Reading a Paired VH/VL Interface on a DUF5655 Domain

The surface covered here belongs to a DUF5655 domain-containing protein, and the binder is an antibody Fv made of a VH and a VL chain. The patch combines a helix rich in charged residues, a flexible loop, and a few apolar side chains exposed between them. Both the structures and the effects described below are computed predictions, and no experiment has tested them.

Target sequence: MSEELSDFFALPPFKADEALVKLRRDLRELKPLAEKGTGELVRFEWKGLPVIELSLQAGDKPALAVSLAKKPSQRPDWLKQTLSSSADVRKWLDELKRSLKRWDDED

Starting design: VH: QVQLVESGGGSVQPGRSLRLSCEASGFTFSTAMMHWVRQPPGKGLEWVSSILSGGGFIAYADSVKGRFTISRDNARNSLYLQMNSLRLEDTAFYYCAKLLPFIPGPENLFDYWGQGTLVTVSS VL: QSVLTQPPSASGTPGQRVTISCSGSSSNFDFGGVYWYQQLPGTAPKLLIYRNNERPSGVPDRFSGSRSGTSASLAISGLRSEDEADYYCAAYDDDQLGVYVFGTGTKVTVL

This is the structural model for those sequences.
């Protein structure tokens, strides 16, 4: 008699605020990223160039708004995404790590 | 509309325990970072503890670490503060609050505060 | 724990401009910015300013905030008797995620 309870409790709602805290900690440990910001959003730079922007998405549905530079530059072209699950965050973080390797190889 | 209602305050002797509760309504509690803030009578505000929406990240003021435990029940829209090993200096009004998050977010955000519950610790 | 330091008191006559300082650190102010609260006697605090200089809906524009480096300021223009209250700056501590700090508080008296 636990089938409906299993379905009812399958996955907890995405906790975007906690995901942002965890992601920020993870990014602080990825060299050569350096966190910069003045209170409007979370920003990271790669060797002085803006490459990451993060914020909580407005509205009732918990999500992260994230931007990743296509290439490091003073005014990069941004790949913008909305992350609504832990899986989305893991996928985005994997993409970031591939970008970091690529940028390091091309530098 | 928005309400935060604290309860569980009272008078106790040093070394005893109290548990504070806060019932929330009028906003989406399960996605909000929540706080306890205290104010000794006639004195300034002191932040006590914060808990993020899922309970996975918690912070405490140094003055209460190891003695106080914050928790939440999102199904009941409730925030709690378990206060153990109470001291004279813990005497204060205790506010339940929803403060703006540290990450800049949507416009038109407001903080919400309860009216406070008094905890008196005295011999 | 970090400390946000304010003068204990400030005063002015009706119509004057009063400013209140708040001294912190870059770990307080560089992320999230400075918040300001008004606490009228016998009431819970009310948010006046967030992100250094932003006003929530319903807060009059005679309240303004600013930040320079590790110092922040609240200005009250056109001081009124109802502005007699305690004022607190506040900020998150960026070095310890989730940690919040209130300033020491300033009592504003209207003469």
């Amino acid at each position: 008699m636990s089938e409906e309870l299993s379905d009812f409790f399958a996955l907890p709602p995405f906790k975007a605020d906690e995901a942002l805290v965890k992601l920020r900690r993870d990014l602080r440990e990825l060299k050569p990223l350096a966190e910069k910001g003045t209170g409007e959003l979370v920003r990271f730079e790669w060797k002085g160039l803006p490459v990451i922007e993060l914020s909580l998405q407005a509205g009732d549905k918990p999500a992260l708004a994230v931007s990743l530079a296509k290439k490091p530059s003073q005014r990069p072209d941004w790949l913008k995404q909305t992350l609504s699950s832990s899986a989305d965050v893991r996928k985005w973080l994997d993409e970031l790590k591939r970008s970091l390797k690529r940028w390091d190889d091309e530098d | 509309q928005v309400q935060l209602v604290e309860s569980g305050g009272g008078s106790v002797q040093p070394g005893r325990s109290l548990r504070l509760s806060c019932e929330a309504s009028g906003f989406t509690f399960s996605t909000a970072m929540m706080h306890w803030v205290r104010q000794p009578p006639g004195k300034g505000l002191e932040w006590v503890s914060s808990i993020l929406s899922g309970g996975g990240f918690i912070a405490y003021a140094d003055s209460v670490k190891g003695r106080f435990t914050i928790s939440r029940d999102n199904a009941r829209n409730s925030l709690y503060l378990q206060m153990n090993s109470l001291r004279l200096e813990d005497t204060a009004f205790y506010y339940c609050a929803k403060l703006l998050p540290f990450i800049p977010g949507p416009e038109n955000l407001f903080d919400y505060w309860g009216q406070g519950t008094l905890v008196t610790v005295s011999s | 724990q970090s400390v946000l330091t304010q003068p204990p008191s400030a005063s002015g006559t009706p119509g004057q401009r009063v400013t209140i300082s708040c001294s912190g650190s870059s770990s307080n102010f560089d992320f999230g910015g400075v918040y300001w609260y008004q606490q009228l006697p016998g009431t819970a605090p009310k948010l006046l300013i967030y992100r250094n200089n932003e006003r929530p809906s319903g807060v009059p524009d005679r309240f303004s905030g600013s930040r320079s480096g590790t110092s922040a300021s609240l200005a009250i223009s056109g001081l009124r008797s109802e502005d007699e209250a305690d004022y607190y700056c506040a900020a998150y501590d960026d070095d310890q995620l989730g940690v919040y700090v209130f300033g020491t508080g300033t009592k504003v008296t209207v003469l």

Numbering runs sequentially along each chain and follows no antibody scheme.

In the starting model, CDR-H2 of VH lies along the target helix. VH Leu52 packs on target Asp17, Glu18 and Val21, VH Ser53 hydrogen-bonds to target Asp17, and VH Gly54, Gly55 and Gly56 each offer a backbone hydrogen bond to target Glu18. VH Phe57 covers target Glu18, Val21, Lys22 and Arg25. CDR-H3 reaches the apolar side chains, with VH Phe102 on target Val21, VH Ile103 on target Leu20 and Leu56, and VH Pro106 on target Ala58. On the VL side, Phe31 and Leu97 pack on target Arg24, while Asp94 forms a salt bridge with target Arg24 and Arg28. This design is the first current lead.

1. The first round pairs two VH substitutions, serine 53 to threonine and proline 106 to glutamate. Together they are predicted to weaken binding sharply, and the current lead stays. Before the change, Ser53 hydrogen-bonds to target Asp17 and Pro106 packs on target Ala58. Afterwards the model finds no placement it can trust, so the new contacts cannot be read. One possible reason is that glutamate's charge offers little to the small, apolar side chain of target Ala58.

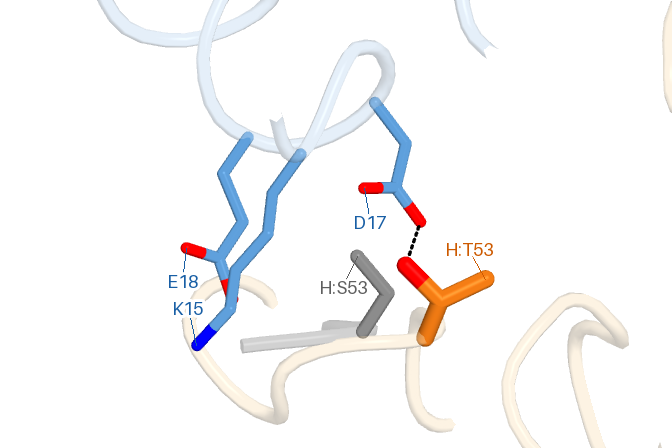
VH serine 53 to threonine beside target Lys15, Asp17 and Glu18, with the old side chain in gray, the new one in orange and the target's residues in blue. Only one of the repeated predictions is pictured each time, with dashes for its possible hydrogen bonds; the text goes by what most predictions agree on, which may be fewer bonds.

2. Here VH proline 106 becomes glutamine and VL phenylalanine 31 becomes threonine. Predicted binding is far weaker, so neither substitution is kept. In the current lead, VH Pro106 packs on target Ala58 and VL Phe31 on target Arg24; the variant has no reliably modelled interface to compare. Threonine is smaller than phenylalanine and lacks its ring, so it may cover less of target Arg24, though the pair cannot be separated.

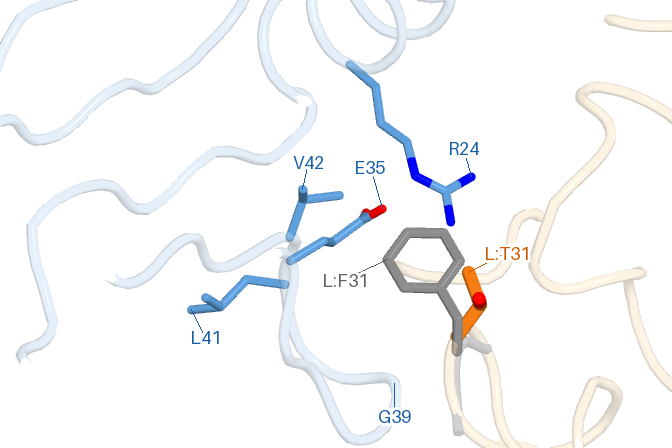
VL phenylalanine 31 to threonine, laid onto the earlier design's pose, near target Arg24, Glu35, Gly39, Leu41 and Val42.

3. Two neighbors in CDR-H2 change in this round: VH serine 53 to tyrosine and VH glycine 54 to serine. The pair is predicted to destabilize the complex severely, and the current lead is unchanged. Ser53 starts with hydrogen bonds to target Asp17, and Gly54 with a backbone hydrogen bond to target Glu18. Neither can be confirmed in the variant, whose docking is uncertain. Tyrosine's much greater size may crowd a position that serine fills compactly.

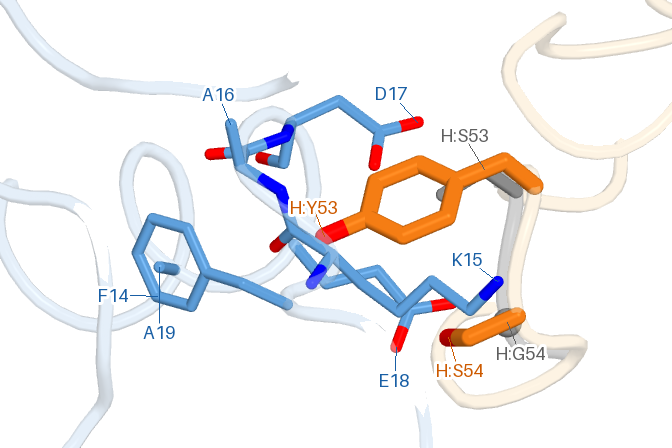
VH serine 53 to tyrosine and VH glycine 54 to serine, laid onto the earlier design's pose, near target Phe14, Lys15, Ala16, Asp17, Glu18 and Ala19.

4. VH glycine 56 to arginine is combined with VL aspartate 94 to glycine. Binding is predicted to be much weaker, and both substitutions are dropped. Gly56 gives a backbone hydrogen bond to target Glu18, and Asp94 holds a salt bridge with target Arg24 and Arg28; glycine cannot form that salt bridge. The model does not settle on a dependable pose. Charge alone would favor arginine near target Glu18, so its bulk is a likelier problem at position 56.

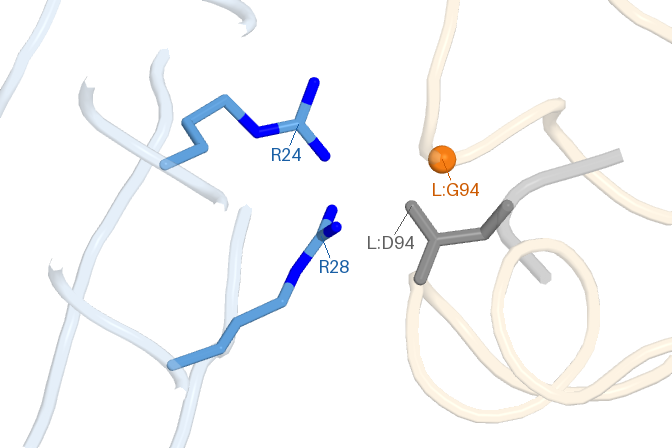
VL aspartate 94 to glycine beside target Arg24 and Arg28.

5. This round joins VH glycine 56 to aspartate with VH proline 106 to serine. Predicted binding is stronger, and both substitutions carry forward into a new current lead. Asp56 keeps the backbone hydrogen bond to target Glu18 but brings a like charge close to it, while Ser106 has no steady contact in place of the packing on target Ala58. The pose also shifts: VH Thr31 now packs on target Pro13 and Pro62, and VH Pro101 on target Leu56, while VH Leu52 and Phe102 leave target Val21 and VH Ile103 leaves target Leu20. The local contacts do not explain the gain, which may come from the shift as a whole.

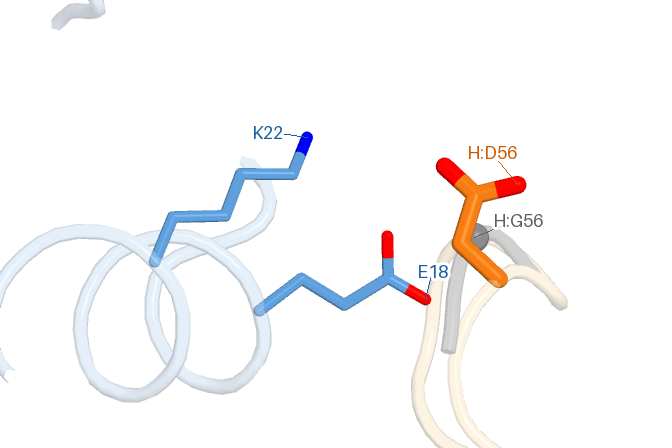
VH glycine 56 to aspartate beside target Glu18 and Lys22.

6. VH isoleucine 103 to phenylalanine is tried with VL glutamate 54 to isoleucine. The pair is predicted to strengthen binding and becomes the current lead. In the shifted pose Ile103 packs on target Ser55. Phe103 instead packs on target Leu20, Glu40, Leu41 and Val42, with a backbone hydrogen bond to target Leu56. VL position 54 has no steady contact before or after. The larger, aromatic side chain probably suits this largely apolar patch, although the round does not isolate it. VH Phe102 also gains packing on target Leu20 and Val21, and VH Pro101 on target Ala58.

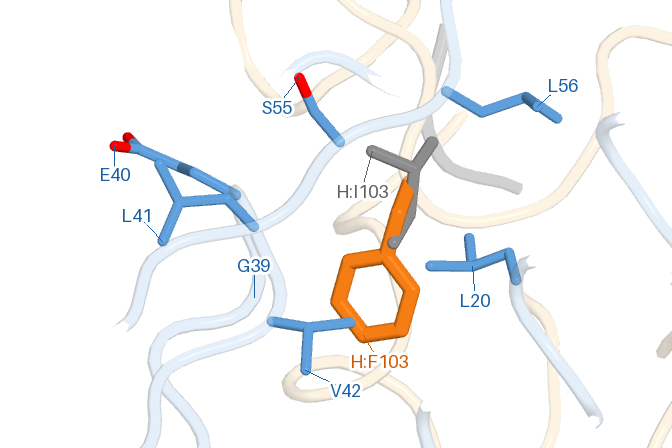
VH isoleucine 103 to phenylalanine among target Leu20, Gly39, Glu40, Leu41, Val42, Ser55 and Leu56.

7. In CDR-H3, VH phenylalanine 102 becomes glutamate and VH leucine 109 becomes tyrosine. The complex is predicted to be less stable, so the current lead stands. Glu102 trades packing on target Leu20 and Val21 for a salt bridge with target Arg24. Leu109 packs on target Ala58, whereas Tyr109 makes only marginal contact there. VL Phe31 gains target Glu35, Lys36 and Gly37, but VH Phe103 loses target Leu20 and VH Pro101 loses target Ala58. The bulkier, more polar tyrosine may fit poorly beside target Ala58.

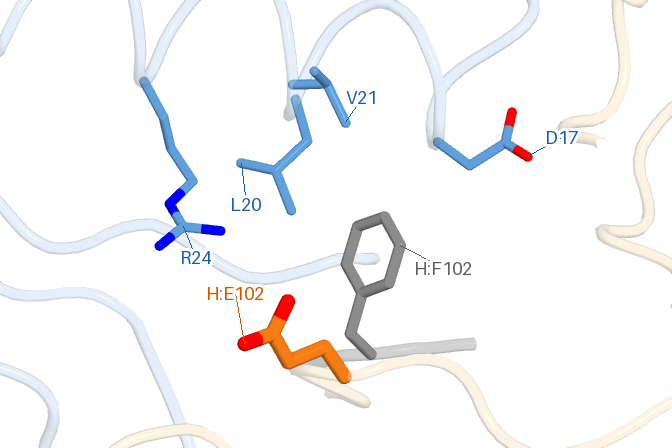
VH phenylalanine 102 to glutamate near target Asp17, Leu20, Val21 and Arg24.

8. VH leucine 52 to isoleucine and VH phenylalanine 57 to threonine enter together. They are predicted to weaken binding greatly and are not adopted. Leu52 packs on target Asp17 and Glu18, and Phe57 spreads over target Glu18, Val21, Lys22 and Arg25. No trustworthy arrangement emerges for the replacements. Threonine's smaller side chain probably cannot cover what the phenylalanine ring covers, but the share owed to isoleucine remains unknown.

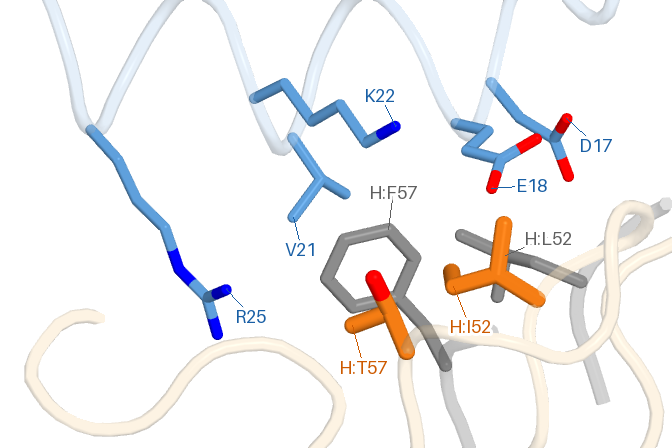
VH leucine 52 to isoleucine and VH phenylalanine 57 to threonine near target Asp17, Glu18, Val21, Lys22 and Arg25.

9. The next pair is VH phenylalanine 57 to glutamine and VL phenylalanine 31 to tryptophan. Predicted binding is weaker, and the current lead is retained. Gln57 keeps only target Val21 of the four residues that Phe57 packs on, losing Glu18, Lys22 and Arg25. Trp31 moves from target Arg24 to target Glu35. A polar side chain without a ring is probably a poor substitute for phenylalanine at position 57, though the tryptophan may contribute to the loss.

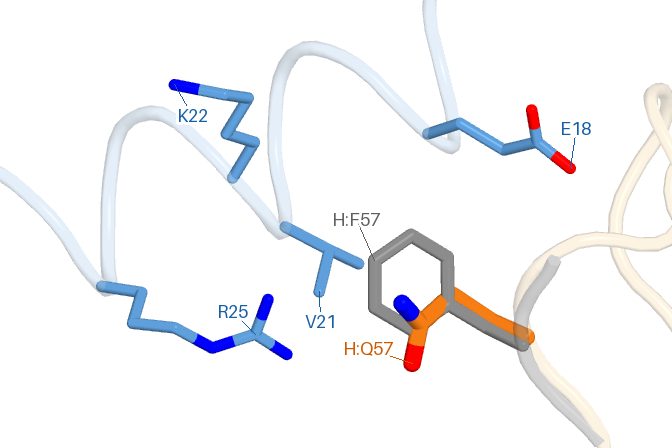
VH phenylalanine 57 to glutamine beside target Glu18, Val21, Lys22 and Arg25.

10. Both substitutions in this round are in VL: phenylalanine 31 to tyrosine and aspartate 94 to tyrosine. Predicted binding is essentially unchanged, and the current lead is kept. Tyr31 packs on target Gly37 instead of target Arg24. Asp94 gives up its salt bridge with target Arg24, and Tyr94 makes only slight contact with target Arg24 and Arg28. The contacts do not show why losing a salt bridge costs so little here.

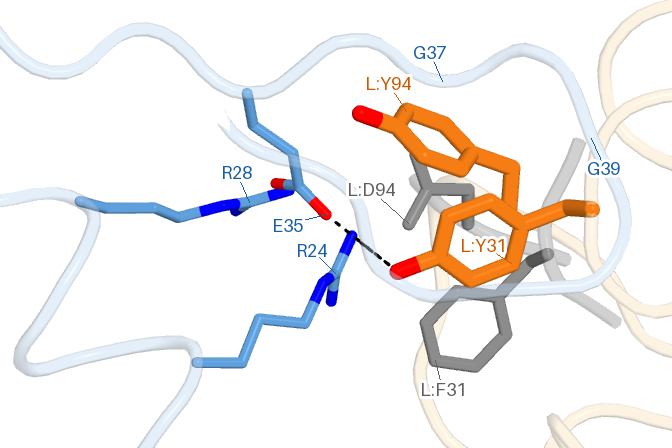
VL phenylalanine 31 to tyrosine and VL aspartate 94 to tyrosine near target Arg24, Arg28, Glu35, Gly37 and Gly39.

11. VH leucine 52 to arginine is combined with VH phenylalanine 57 to tyrosine. The complex is predicted to be strongly destabilized, and neither substitution is kept. Leu52 and Phe57 again start with their packing along the target helix, and the variant yields no firm binding pose. Arginine's charge might have suited target Asp17 and Glu18, and tyrosine retains an aromatic ring, so simple chemistry does not account for the size of the loss.

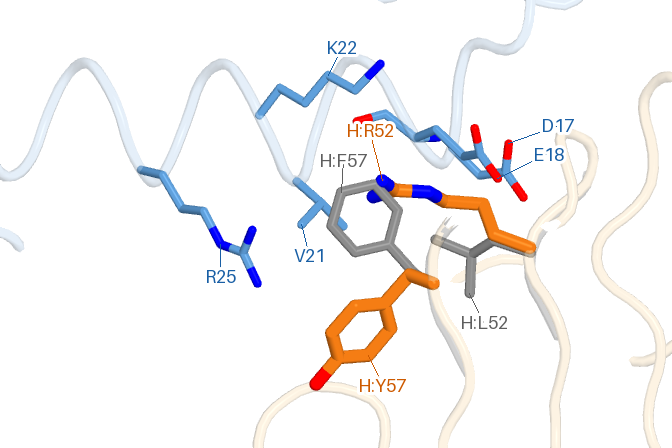
VH leucine 52 to arginine and VH phenylalanine 57 to tyrosine, laid onto the earlier design's pose, near target Asp17, Glu18, Val21, Lys22 and Arg25.

12. VH phenylalanine 102 to glutamate returns, now with VL tyrosine 100 to phenylalanine. Predicted binding is stronger, and both substitutions join the current lead. Glu102 again exchanges packing on target Leu20 and Val21 for a salt bridge with target Arg24, a natural pairing of opposite charges. VL position 100 has no steady contact before or after. VH Leu52 gains target Val21 and VH Phe103 gains target Arg24, while VH Thr31 loses target Pro62. Round 7 tests the same glutamate in the same lead, so the different result must depend on the partner substitutions.

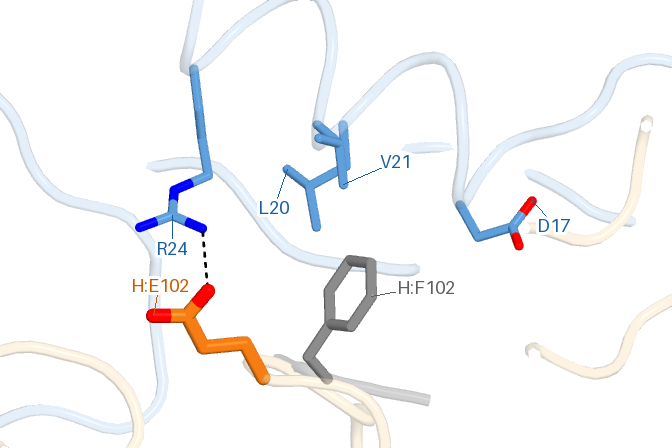
VH phenylalanine 102 to glutamate, paired with a different partner, near target Asp17, Leu20, Val21 and Arg24.

13. This round brings VH serine 30 to isoleucine and VH phenylalanine 103 to tryptophan. Predicted binding is far weaker, so the current lead remains. Ser30 has only a faint contact with target Lys15, and Ile30 has none that is steady. Trp103 still packs on target Arg24 and adds target Leu20 and Val21, but gives up target Glu40, Leu41 and Val42. Tryptophan may be too large to sit where phenylalanine does. VL Leu97 also loses target Arg25.

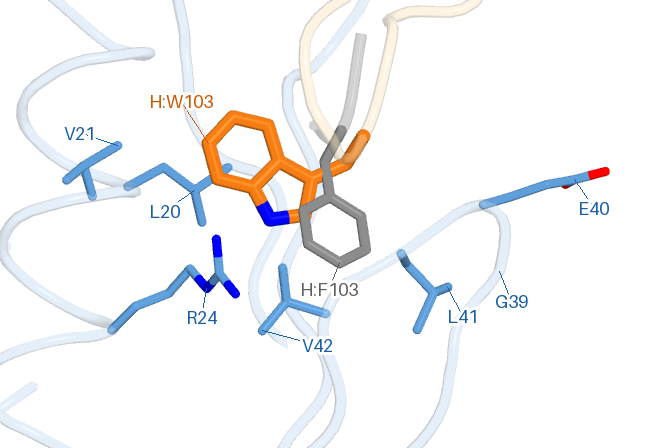
VH phenylalanine 103 to tryptophan among target Leu20, Val21, Arg24, Gly39, Glu40, Leu41 and Val42.

14. VH leucine 52 to histidine is tested with VL phenylalanine 31 to tyrosine. The pair is predicted to weaken binding by a wide margin and is set aside. Leu52 packs on target Asp17, Glu18 and Val21, and Phe31 on target Glu35 and Lys36; the variant's own contacts are too uncertain to interpret. Histidine is more polar than leucine and may suit target Val21 less well, but its effect is not separated from tyrosine's.

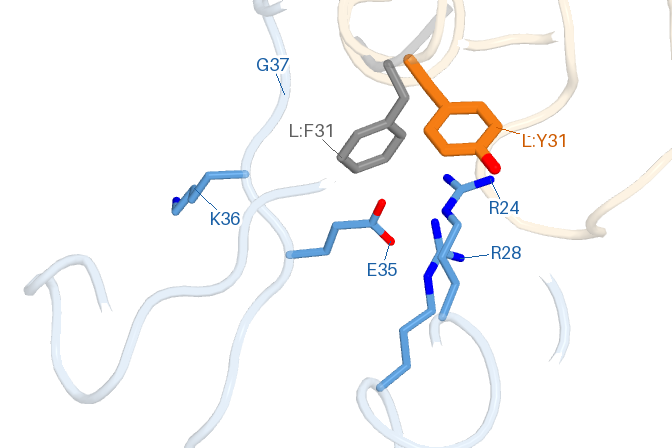
VL phenylalanine 31 to tyrosine, laid onto the earlier design's pose, near target Arg24, Arg28, Glu35, Lys36 and Gly37.

15. VH serine 53 to threonine appears again, this time with VH phenylalanine 57 to alanine. Binding is predicted to be much weaker, and the current lead is unchanged. Thr53 keeps the hydrogen bonds to target Asp17 and adds packing on it. Ala57 has no steady contact, losing both the packing on target Val21 and the backbone hydrogen bond to target Glu18. Alanine is probably too small to replace phenylalanine, although VH Phe103 also loses target Arg24 and VL Asp30 loses its backbone hydrogen bond to target Thr38.

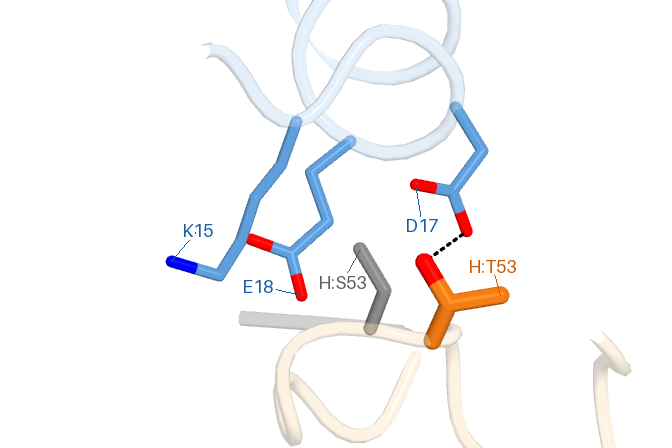
VH serine 53 to threonine, paired with a different partner, beside target Lys15, Asp17 and Glu18.

The best design overall is the lead formed in round 12. It carries VH Asp56, Ser106, Phe103 and Glu102, with VL Ile54 and Phe100, and its predicted binding is far stronger than that of the starting design.

Final design: VH: QVQLVESGGGSVQPGRSLRLSCEASGFTFSTAMMHWVRQPPGKGLEWVSSILSGGDFIAYADSVKGRFTISRDNARNSLYLQMNSLRLEDTAFYYCAKLLPEFPGSENLFDYWGQGTLVTVSS VL: QSVLTQPPSASGTPGQRVTISCSGSSSNFDFGGVYWYQQLPGTAPKLLIYRNNIRPSGVPDRFSGSRSGTSASLAISGLRSEDEADYYCAAYDDDQLGVFVFGTGTKVTVL

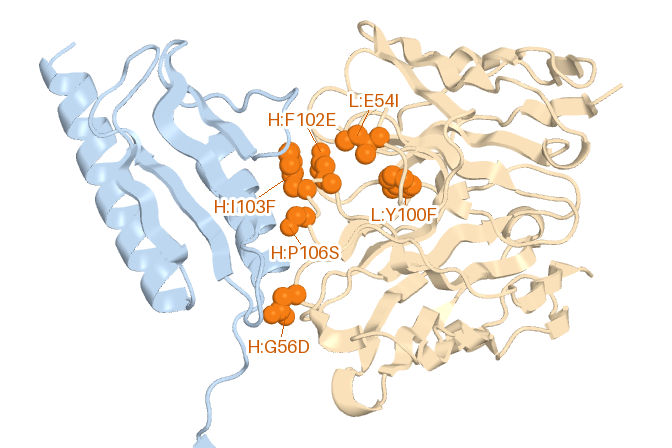
The whole final complex, with the target in pale blue, the binder in pale orange and the side chains that differ from the start as orange spheres.

What this target wants from a binder, as far as the predictions show, is a CDR-H2 that follows its helix closely. They favor leucine at VH 52, where isoleucine, arginine and histidine all accompany large losses, and phenylalanine at VH 57, where threonine, glutamine, tyrosine and alanine all accompany losses. They also favor the small, hydrogen-bonding serine at VH 53. Every one of these tests includes a second substitution, so the blame is shared. At VH 56, aspartate appears in a winning pair and arginine in a losing one, despite the like charge of target Glu18.

In CDR-H3, the predictions favor a mid-sized aromatic side chain at VH 103, facing target Leu41 and Val42; tryptophan is best avoided. Glutamate at VH 102 can pair with target Arg24, but its value depends on its partners, and tyrosine at VH 109 is a doubtful one. At VH 106, serine does well in its pair, while glutamate and glutamine do not in theirs.

VL plays a supporting role. Phenylalanine at VL 31 remains the safest choice: threonine and tryptophan accompany losses, and tyrosine gives mixed results. Aspartate at VL 94 offers a negative charge to target arginines, yet tyrosine there, alongside tyrosine 31, costs nothing noticeable, so that charge may not be essential. The broad lesson is to preserve the packing and hydrogen bonds along the helix first, then to seek gains in CDR-H3.